User: Which surface of bacteriohemerythrin, from Bacillota, does this nanobody cover?

Target: MLFKWKDEFNTGIDEIDLQHRKLFELGSEIYVLATLKDGLDHYDEIIKILDELKNYAVYHFDFEEKYMSSKNFSYLDEHKKLHSAFIDKISSIESKDVDDKQKTVLLQLLDFTANWIGNHILKEDFKYKDL

Starting nanobody: EVQLVESGGGVVQPGGSLRLSCAASGFTSNIFARYWYRQAAGIERELIASIMRSGFTKYVDSVKGRFTISRDNSENTMYLQMNSLRAEDTGLYYCAAVVLIGFGEHEEYWGQGTLVTVSS

Structure prediction before any mutation:
């Protein structure tokens, strides 16, 4: 299941954990819209929520980076690069490029996004959780 | 679980108006999408309007400009304002909802229907 929350994602930092869950929620909403069998084209809705996901990711990364800075986390610059690369990847989809031929591309992006967020939490965010 | 109850159906003349209501109860905070469907005699149930949690609405061509879907989140109620009604709008009107039950998963709930009859 794409965007399934796992207890192992909890860093123990309440606001960070809440924000991580929000990212998964937004991705989950896009996935449901892309897979609904109601016979409707949900393109405008999908693009709106994708923009919301991007904006929330920027907000979340800024929050994390400030948290890491306040703790003098020694790998902050490296962490920022990972954040920037993710934002660049999801920004590469223009609103007018997501149409009937682009549904596969959207589902591939959602798969990428779910895997990236999960791996990033476990491999990178956990480096700052005990500071 | 979510329960949906339609109301507001009735008999109207061509050119008339009706407002349908769909009250939701239960765990309504996770309602992601709401729909109006209709079913005329001998025809498969058809989607006619949708409203997403975000506020986006969609309509089938046959009702565009005549029907308006809306919602009142404080009362967990969805509405269908039907204007300029035609005989072909006669049918049983159902509301439906998609509820998020987990990341990437959803459930669908249906009302029992309210009858709209457009006749002179």
């Amino acid at each position: 299941m794409l965007f399934k929350w796992k207890d192992e994602f909890n860093t123990g930092i309440d606001e960070i954990d809440l924000q991580h869950r929000k990212l998964f929620e937004l991705g989950s909403e896009i996935y449901v819209l892309a897979t609904l069998k109601d016979g409707l084209d949900h393109y405008d809705e999908i693009i709106k929520i994708l923009d919301e996901l991007k904006n929330y990711a920027v907000y979340h990364f800024d929050f994390e980076e400030k948290y890491m800075s306040s703790k003098n986390f020694s790998y902050l610059d490296e962490h920022k690069k990972l954040h920037s690369a993710f934002i660049d990847k999801i920004s590469s989809i223009e609103s007018k490029d997501v149409d009937d031929k682009q549904k596969t591309v959207l589902l591939q992006l959602l798969d990428f996004t779910a895997n990236w967020i999960g791996n990033h939490i476990l491999k990178e965010d956990f480096k700052y959780k005990d500071l | 679980e979510v329960q949906l109850v339609e109301s507001g159906g009735g008999v109207v003349q061509p050119g008339g108006s009706l407002r349908l209501s769909c009250a939701a109860s239960g765990f309504t905070s996770n309602i992601f999408a709401r729909y109006w469907y209709r079913q005329a005699a001998g025809i498969e149930r058809e989607l006619i309007a949708s409203i997403m949690r975000s506020g986006f609405t969609k309509y089938v061509d046959s009702v565009k400009g005549r029907f308006t879907i809306s919602r009142d989140n404080s009362e967990n109620t969805m509405y269908l304002q039907m204007n300029s009604l035609r005989a072909e709008d006669t049918g049983l009107y159902y509301c439906a909802a998609v509820v998020l039950i987990g990341f990437g998963e959803h459930e669908e709930y249906w009302g029992q229907g309210t009858l709209v009859t457009v006749s002179s």

Reply: It covers a helical face bearing acidic Glu29 and Glu45 and hydrophobic Val32 and Leu33, along with the loop around Asp38 and the target's N-terminal stretch. Numbering runs sequentially along each chain, without an antibody scheme. All structures and outcomes here are computed, not measured.

User: Would the opening swap, p.Met52His, count as affinity-maturing?

Reply: Yes, it is predicted to mature affinity. In CDR2, Met52 rests against the target's His42 and Glu45. Histidine keeps Glu45 and trades His42 for Leu33 and Ile49. The binder's Arg53 and Lys58 gain salt bridges to target Glu52 and Asp44, respectively, which may outweigh losses such as binder Ser54's hydrogen bond. This variant becomes the parent, the design that further swaps build on.

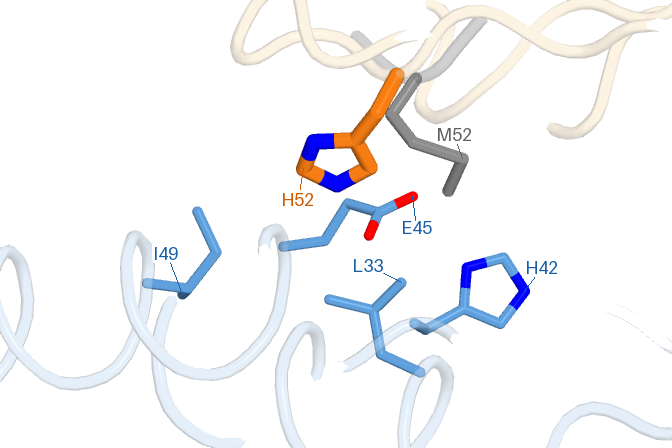
The p.Met52His swap, with the old side chain gray, the new one orange, and target Leu33, His42, Glu45 and Ile49 blue. In every panel, a dashed line is a polar contact in that particular model; the text follows the consensus of the predictions, so the two can differ.

User: Does p.His52Ile gain or lose affinity compared with the parent?

Reply: It loses a great deal of predicted affinity. Histidine touches target Leu33, Glu45 and Ile49, but the isoleucine variant cannot be placed reliably, so there are no new contacts to explain the drop.

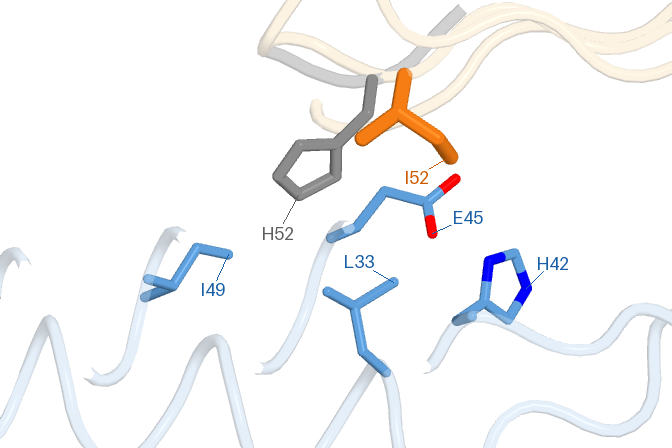
The p.His52Ile swap beside target Leu33, His42, Glu45 and Ile49.

User: Is binding stronger or weaker with p.Leu100Tyr?

Reply: Much weaker, as modelled. Leu100 in CDR3 lies against target Glu29 and Val32, whereas tyrosine meets Ser28 instead. The binder's Phe103 also slips off target Met1 and Lys4. The larger ring may fit poorly where leucine covers the hydrophobic patch.

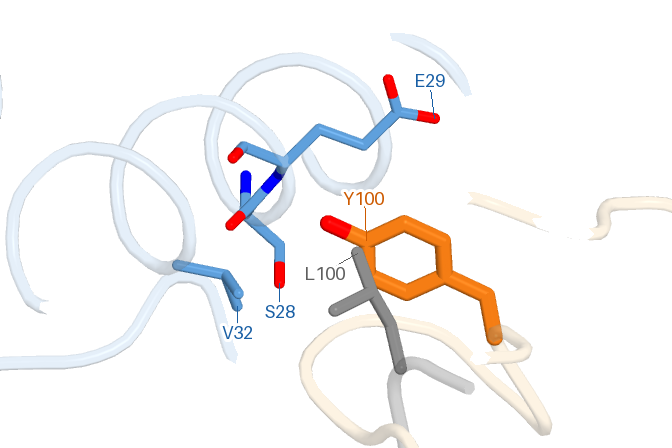
The p.Leu100Tyr swap with target Ser28, Glu29 and Val32.

User: Does p.His52Phe strengthen the nanobody's hold?

Reply: No, computed binding gets far weaker. No dependable bound structure emerges, so the cause is unclear. An aromatic ring alone apparently cannot stand in for histidine beside target Leu33, Glu45 and Ile49.

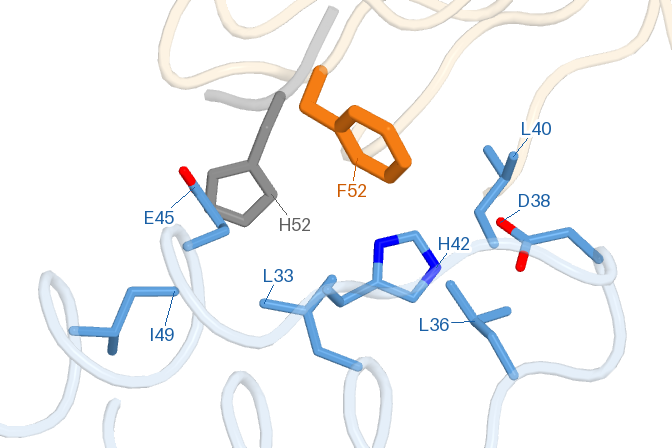
The p.His52Phe swap among target Leu33, His42, Glu45, Ile49 and nearby loop residues.

User: Is p.Ser50Ile + p.Arg53Lys + p.Phe56Lys a gain, a loss or neutral?

Reply: A large predicted loss. In the parent's CDR2, Ser50 grazes target Leu40, Arg53 forms salt bridges with target Glu29 and Glu52, and Phe56 lies across target Asp44, Glu45 and Lys48. The variant has no trustworthy placement, and no single swap can be blamed.

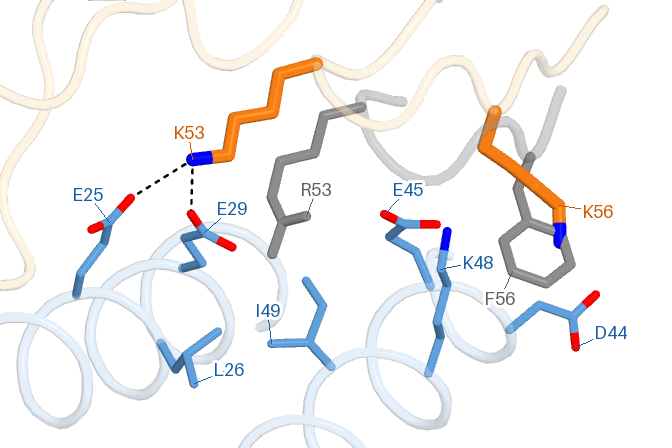
The p.Arg53Lys + p.Phe56Lys swaps near target Glu29, Asp44, Glu45 and Lys48.

User: After p.Ser54Arg + p.Phe103Leu + p.Gly104Ile, how well does it bind?

Reply: Better than before, the predictions suggest. In CDR2, Ser54 touches target Lys48, while arginine reaches Ile49 and forms salt bridges with Glu29 and Glu52. In CDR3, Leu103 keeps phenylalanine's contacts with target Lys4 and Trp5, leaves Met1, and adds Phe3, Phe24, Glu25 and Ser28, with a backbone hydrogen bond to that serine. Ile104 replaces glycine's backbone bond to target Ser28 with packing against Phe3, Ser28, Tyr31 and Val32.

Charge pairing and added hydrophobic contact could both help, though this round cannot separate them. Meanwhile, binder His52 leaves target Glu45 and Ile49, and binder Arg53 releases Glu52. All three swaps carry forward.

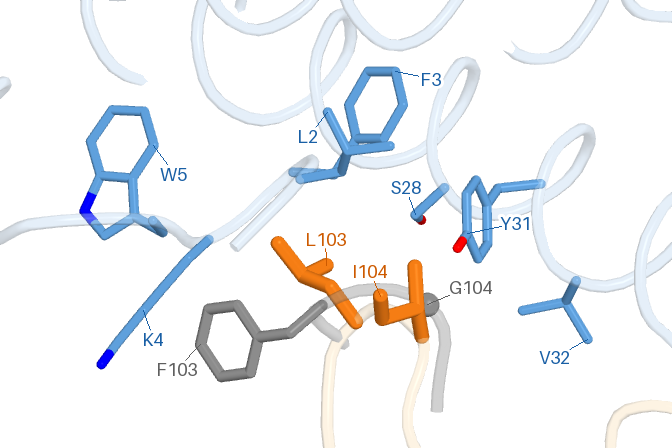
The p.Phe103Leu + p.Gly104Ile swaps with target Phe3, Lys4, Trp5, Ser28, Tyr31 and Val32.

User: Would p.Leu103Glu mature affinity?

Reply: No, predicted affinity stays about flat, and the parent is kept. Of leucine's broad footprint on the target, glutamate retains only Lys4. Its negative charge might suit that lysine, but the contacts do not explain why losing so much costs so little.

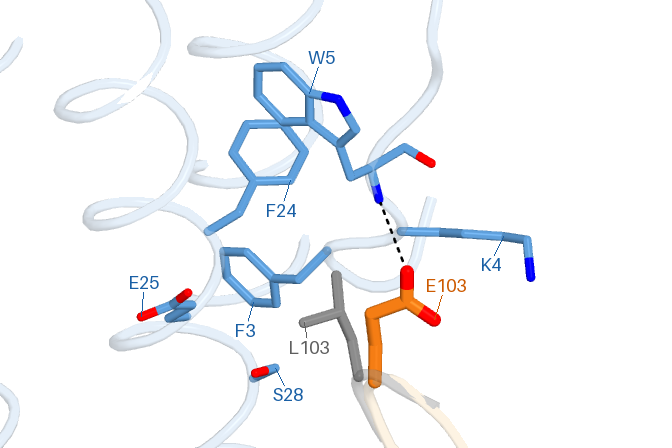
The p.Leu103Glu swap with target Phe3, Lys4, Trp5, Phe24, Glu25 and Ser28.

User: Does p.Phe32Leu + p.Tyr35Asp + p.His52Gln gain or lose affinity?

Reply: It is expected to lose affinity heavily. In CDR1, Leu32 keeps target Glu29 and Val32 but misses Leu33 and Leu36, which phenylalanine reaches. Tyr35 packs against and hydrogen-bonds to target Asp38, whereas aspartate finds no lasting partner and may be repelled. Binder Gln52 exchanges histidine's faint contacts for packing against target Glu45 and a hydrogen bond to His42. The CDR1 losses are a plausible cause, though neither is tested alone.

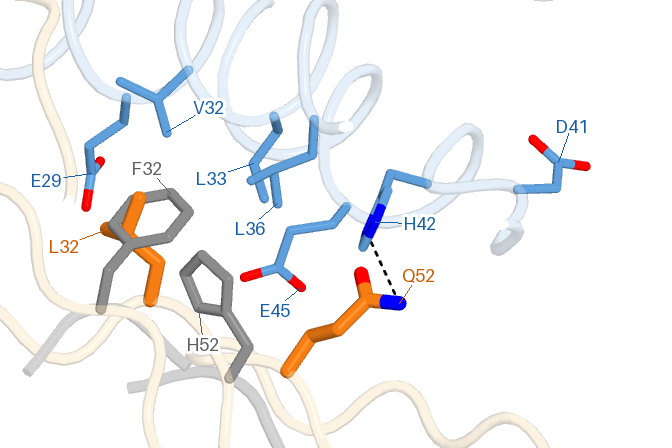
The p.Phe32Leu + p.His52Gln swaps with target Glu29, Val32, Leu33, Leu36, His42 and Glu45.

User: Stronger or weaker with p.Ile104Gln?

Reply: Neither; modelled binding is about equal. Glutamine keeps target Ser28 and Tyr31, trades packing against Phe3 and Val32 for Met1, and hydrogen-bonds to Ser28 and the backbone of Leu2 and Phe3. These polar bonds may offset lost packing, including some by binder Leu103. The parent keeps isoleucine.

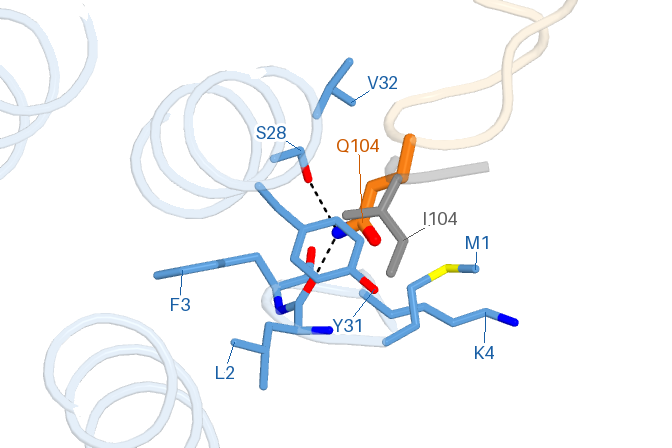
The p.Ile104Gln swap with target Met1, Leu2, Phe3, Ser28, Tyr31 and Val32.

User: Does p.Arg54Val tighten the hold on the target?

Reply: No, predicted binding weakens sharply. Valine touches target Glu45 and Lys48 but, being short and uncharged, cannot replace arginine's salt bridges to Glu29 and Glu52. Binder Arg53 picks up Glu52, apparently too little compensation, while binder Tyr35, Val98 and Ile104 each lose some packing.

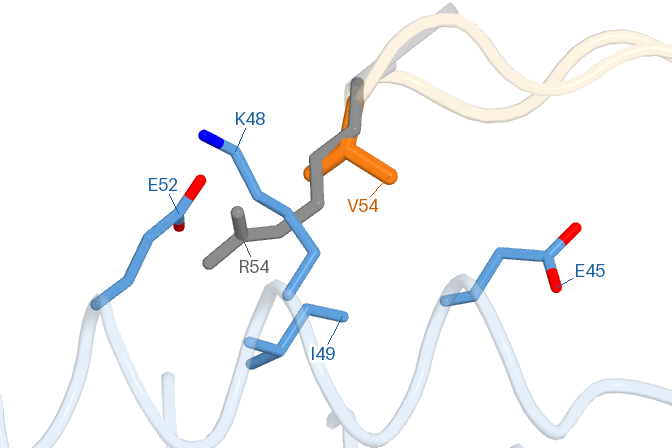
The p.Arg54Val swap, with the old binder overlaid on the new pose, near target Glu45, Lys48, Ile49 and Glu52.

User: How would you label p.His52Met: gain, loss or neutral?

Reply: A predicted gain. In this parent, histidine only brushes target Glu29 and Leu33, while methionine settles against His42 and Glu45. This reverses the first round's swap, but the surroundings have changed: with binder Arg54 now against target Ile49, flexible methionine may fit the remaining space better. Met52 joins the parent.

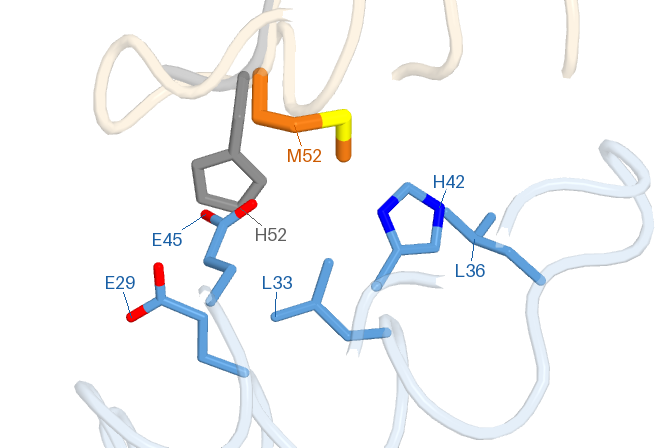
The p.His52Met swap with target Glu29, Leu33, Leu36, His42 and Glu45.

User: How well does it bind after p.Arg54Ser + p.Ile104Gly + p.His106Tyr?

Reply: Far less well, by prediction. Ser54 hydrogen-bonds to target Glu45 but lacks arginine's salt bridges. Gly104 offers a backbone bond to target Ser28 in place of isoleucine's packing. Further along CDR3, Tyr106 keeps histidine's contact with target Leu36 and adds Val32. Shrinking the other side chains probably dominates, though tyrosine's own effect is unknown.

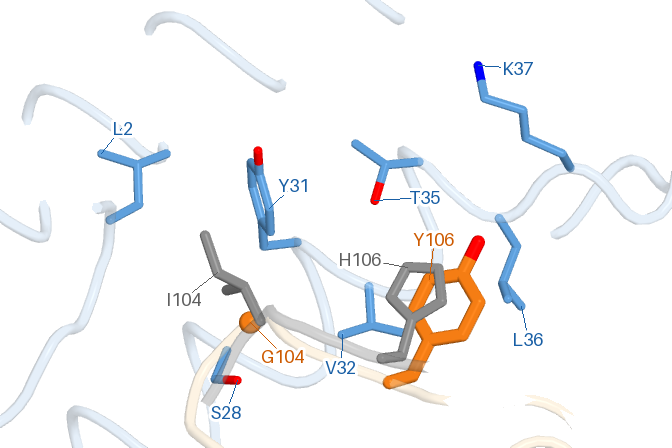
The p.Ile104Gly + p.His106Tyr swaps with target Ser28, Tyr31, Val32 and Leu36.

User: Is p.Arg54Lys an affinity-maturing swap?

Reply: No, it erodes computed affinity, though less than valine does. Lysine keeps the salt bridge to target Glu52 and still touches Glu29 and Ile49, but loses the Glu29 bridge and the Glu45 contact. Arginine's broad charged group seems better able to span the glutamates.

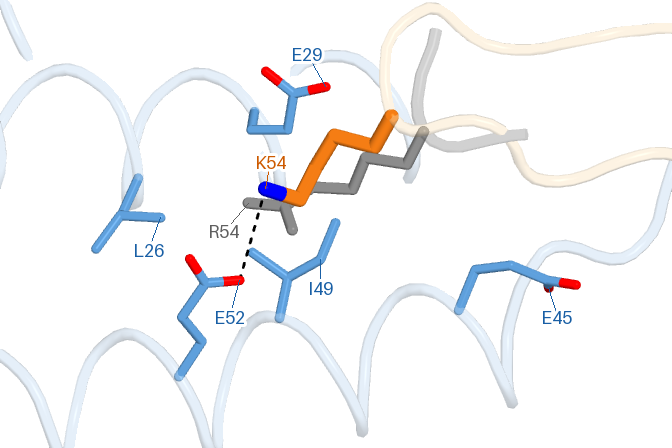
The p.Arg54Lys swap with target Leu26, Glu29, Glu45, Ile49 and Glu52.

User: Does affinity rise or fall with p.Lys58Arg + p.Leu103Ile + p.Ile104Thr?

Reply: It is predicted to fall steeply. Arg58 in CDR2 preserves lysine's contacts with target Leu40 and the Asp41 backbone. Ile103 retains only target Phe3 and Lys4, and Thr104 only target Tyr31, while binder Arg53 loses its bridge to Glu29. Thinning the contacts at both CDR3 positions together may be the problem, but no swap is isolated.

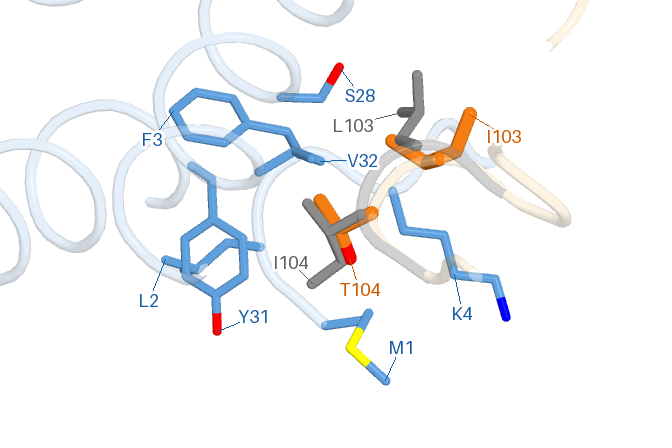
The p.Leu103Ile + p.Ile104Thr swaps with target Phe3, Lys4, Ser28, Tyr31 and Val32.

User: Which word fits p.Arg54Pro, stronger or weaker?

Reply: Weaker, by a wide predicted margin. Proline gives up arginine's salt bridges and packing without forming any stable contact, and binder Met52 leaves target His42 and Glu45. Lost charge is a likely cause, and proline's rigid backbone may also distort CDR2.

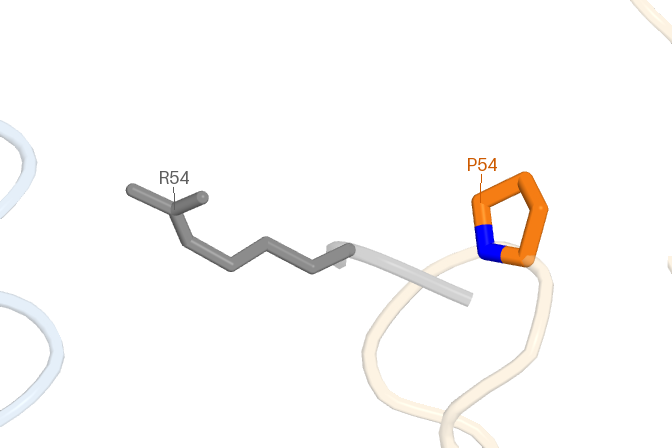
The p.Arg54Pro swap, with the old binder overlaid on the new pose and no target residue near enough to draw.

User: Does p.Arg54Ser + p.Lys58Asn + p.Leu103Phe strengthen binding?

Reply: No, modelled binding gets much weaker. Ser54 again substitutes a hydrogen bond to target Glu45 for the salt bridges. Asn58 keeps target Leu40 but loses the bond to the Asp41 backbone. Phe103 largely matches leucine, exchanging target Glu25 for Trp5. The result fits the other arginine replacements, although all three swaps may contribute.

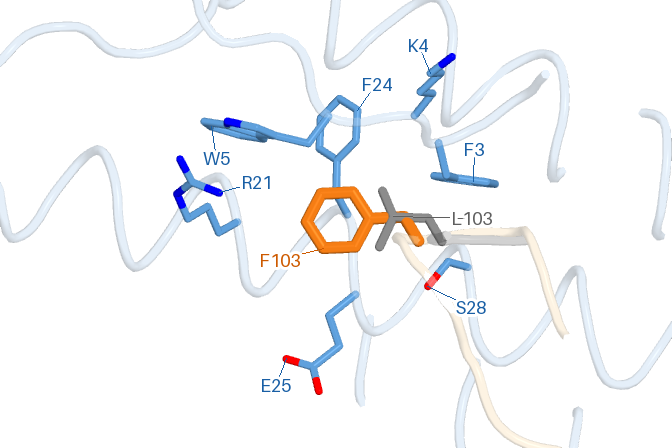
The p.Leu103Phe swap with target Phe3, Lys4, Trp5, Phe24, Glu25 and Ser28.

User: Which design ranks highest overall?

Reply: The parent from round eleven, which differs from the start by p.Ser54Arg + p.Phe103Leu + p.Gly104Ile. It is predicted to bind far better than the start, with a confidently modelled interface.

Its sequence: EVQLVESGGGVVQPGGSLRLSCAASGFTSNIFARYWYRQAAGIERELIASIMRRGFTKYVDSVKGRFTISRDNSENTMYLQMNSLRAEDTGLYYCAAVVLIGLIEHEEYWGQGTLVTVSS

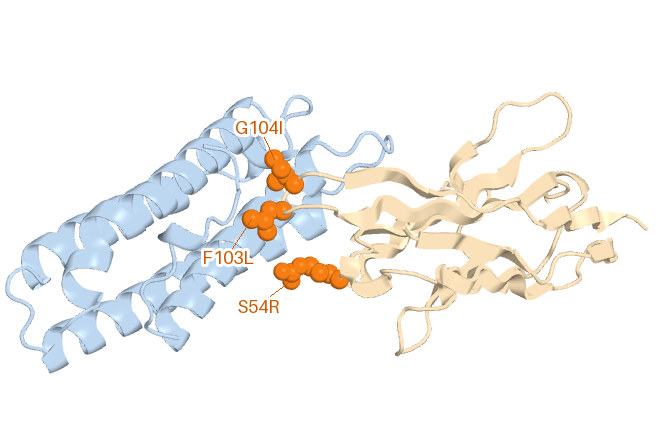
The whole final complex, with the target pale blue, the binder pale orange, and side chains that differ from the start as orange spheres.

User: What does this target want from a binder?

Reply: The predictions most clearly favor arginine at binder position 54, spanning target Glu29 and Glu52. Lysine does worse, and valine and proline far worse. They also favor leucine over tyrosine at 100, against target Val32. Position 52 depends on its surroundings: histidine leads in the starting design and methionine in the final one, while isoleucine and phenylalanine fare badly where tried.

In CDR3, Leu103 and Ile104 cover the target's N-terminal stretch and adjoining helix. Glutamate at 103 or glutamine at 104 is tolerated singly, so neither site strictly needs a hydrophobic side chain.

The favored designs also keep the binder's aromatic Phe32, Tyr35 and Phe56 and its basic Arg53 and Lys58, although the evidence for these comes only from combined swaps. Overall, the predictions favor long, positive side chains facing the target's glutamates and well-fitted nonpolar ones over its hydrophobic patch, and they disfavor giving up either.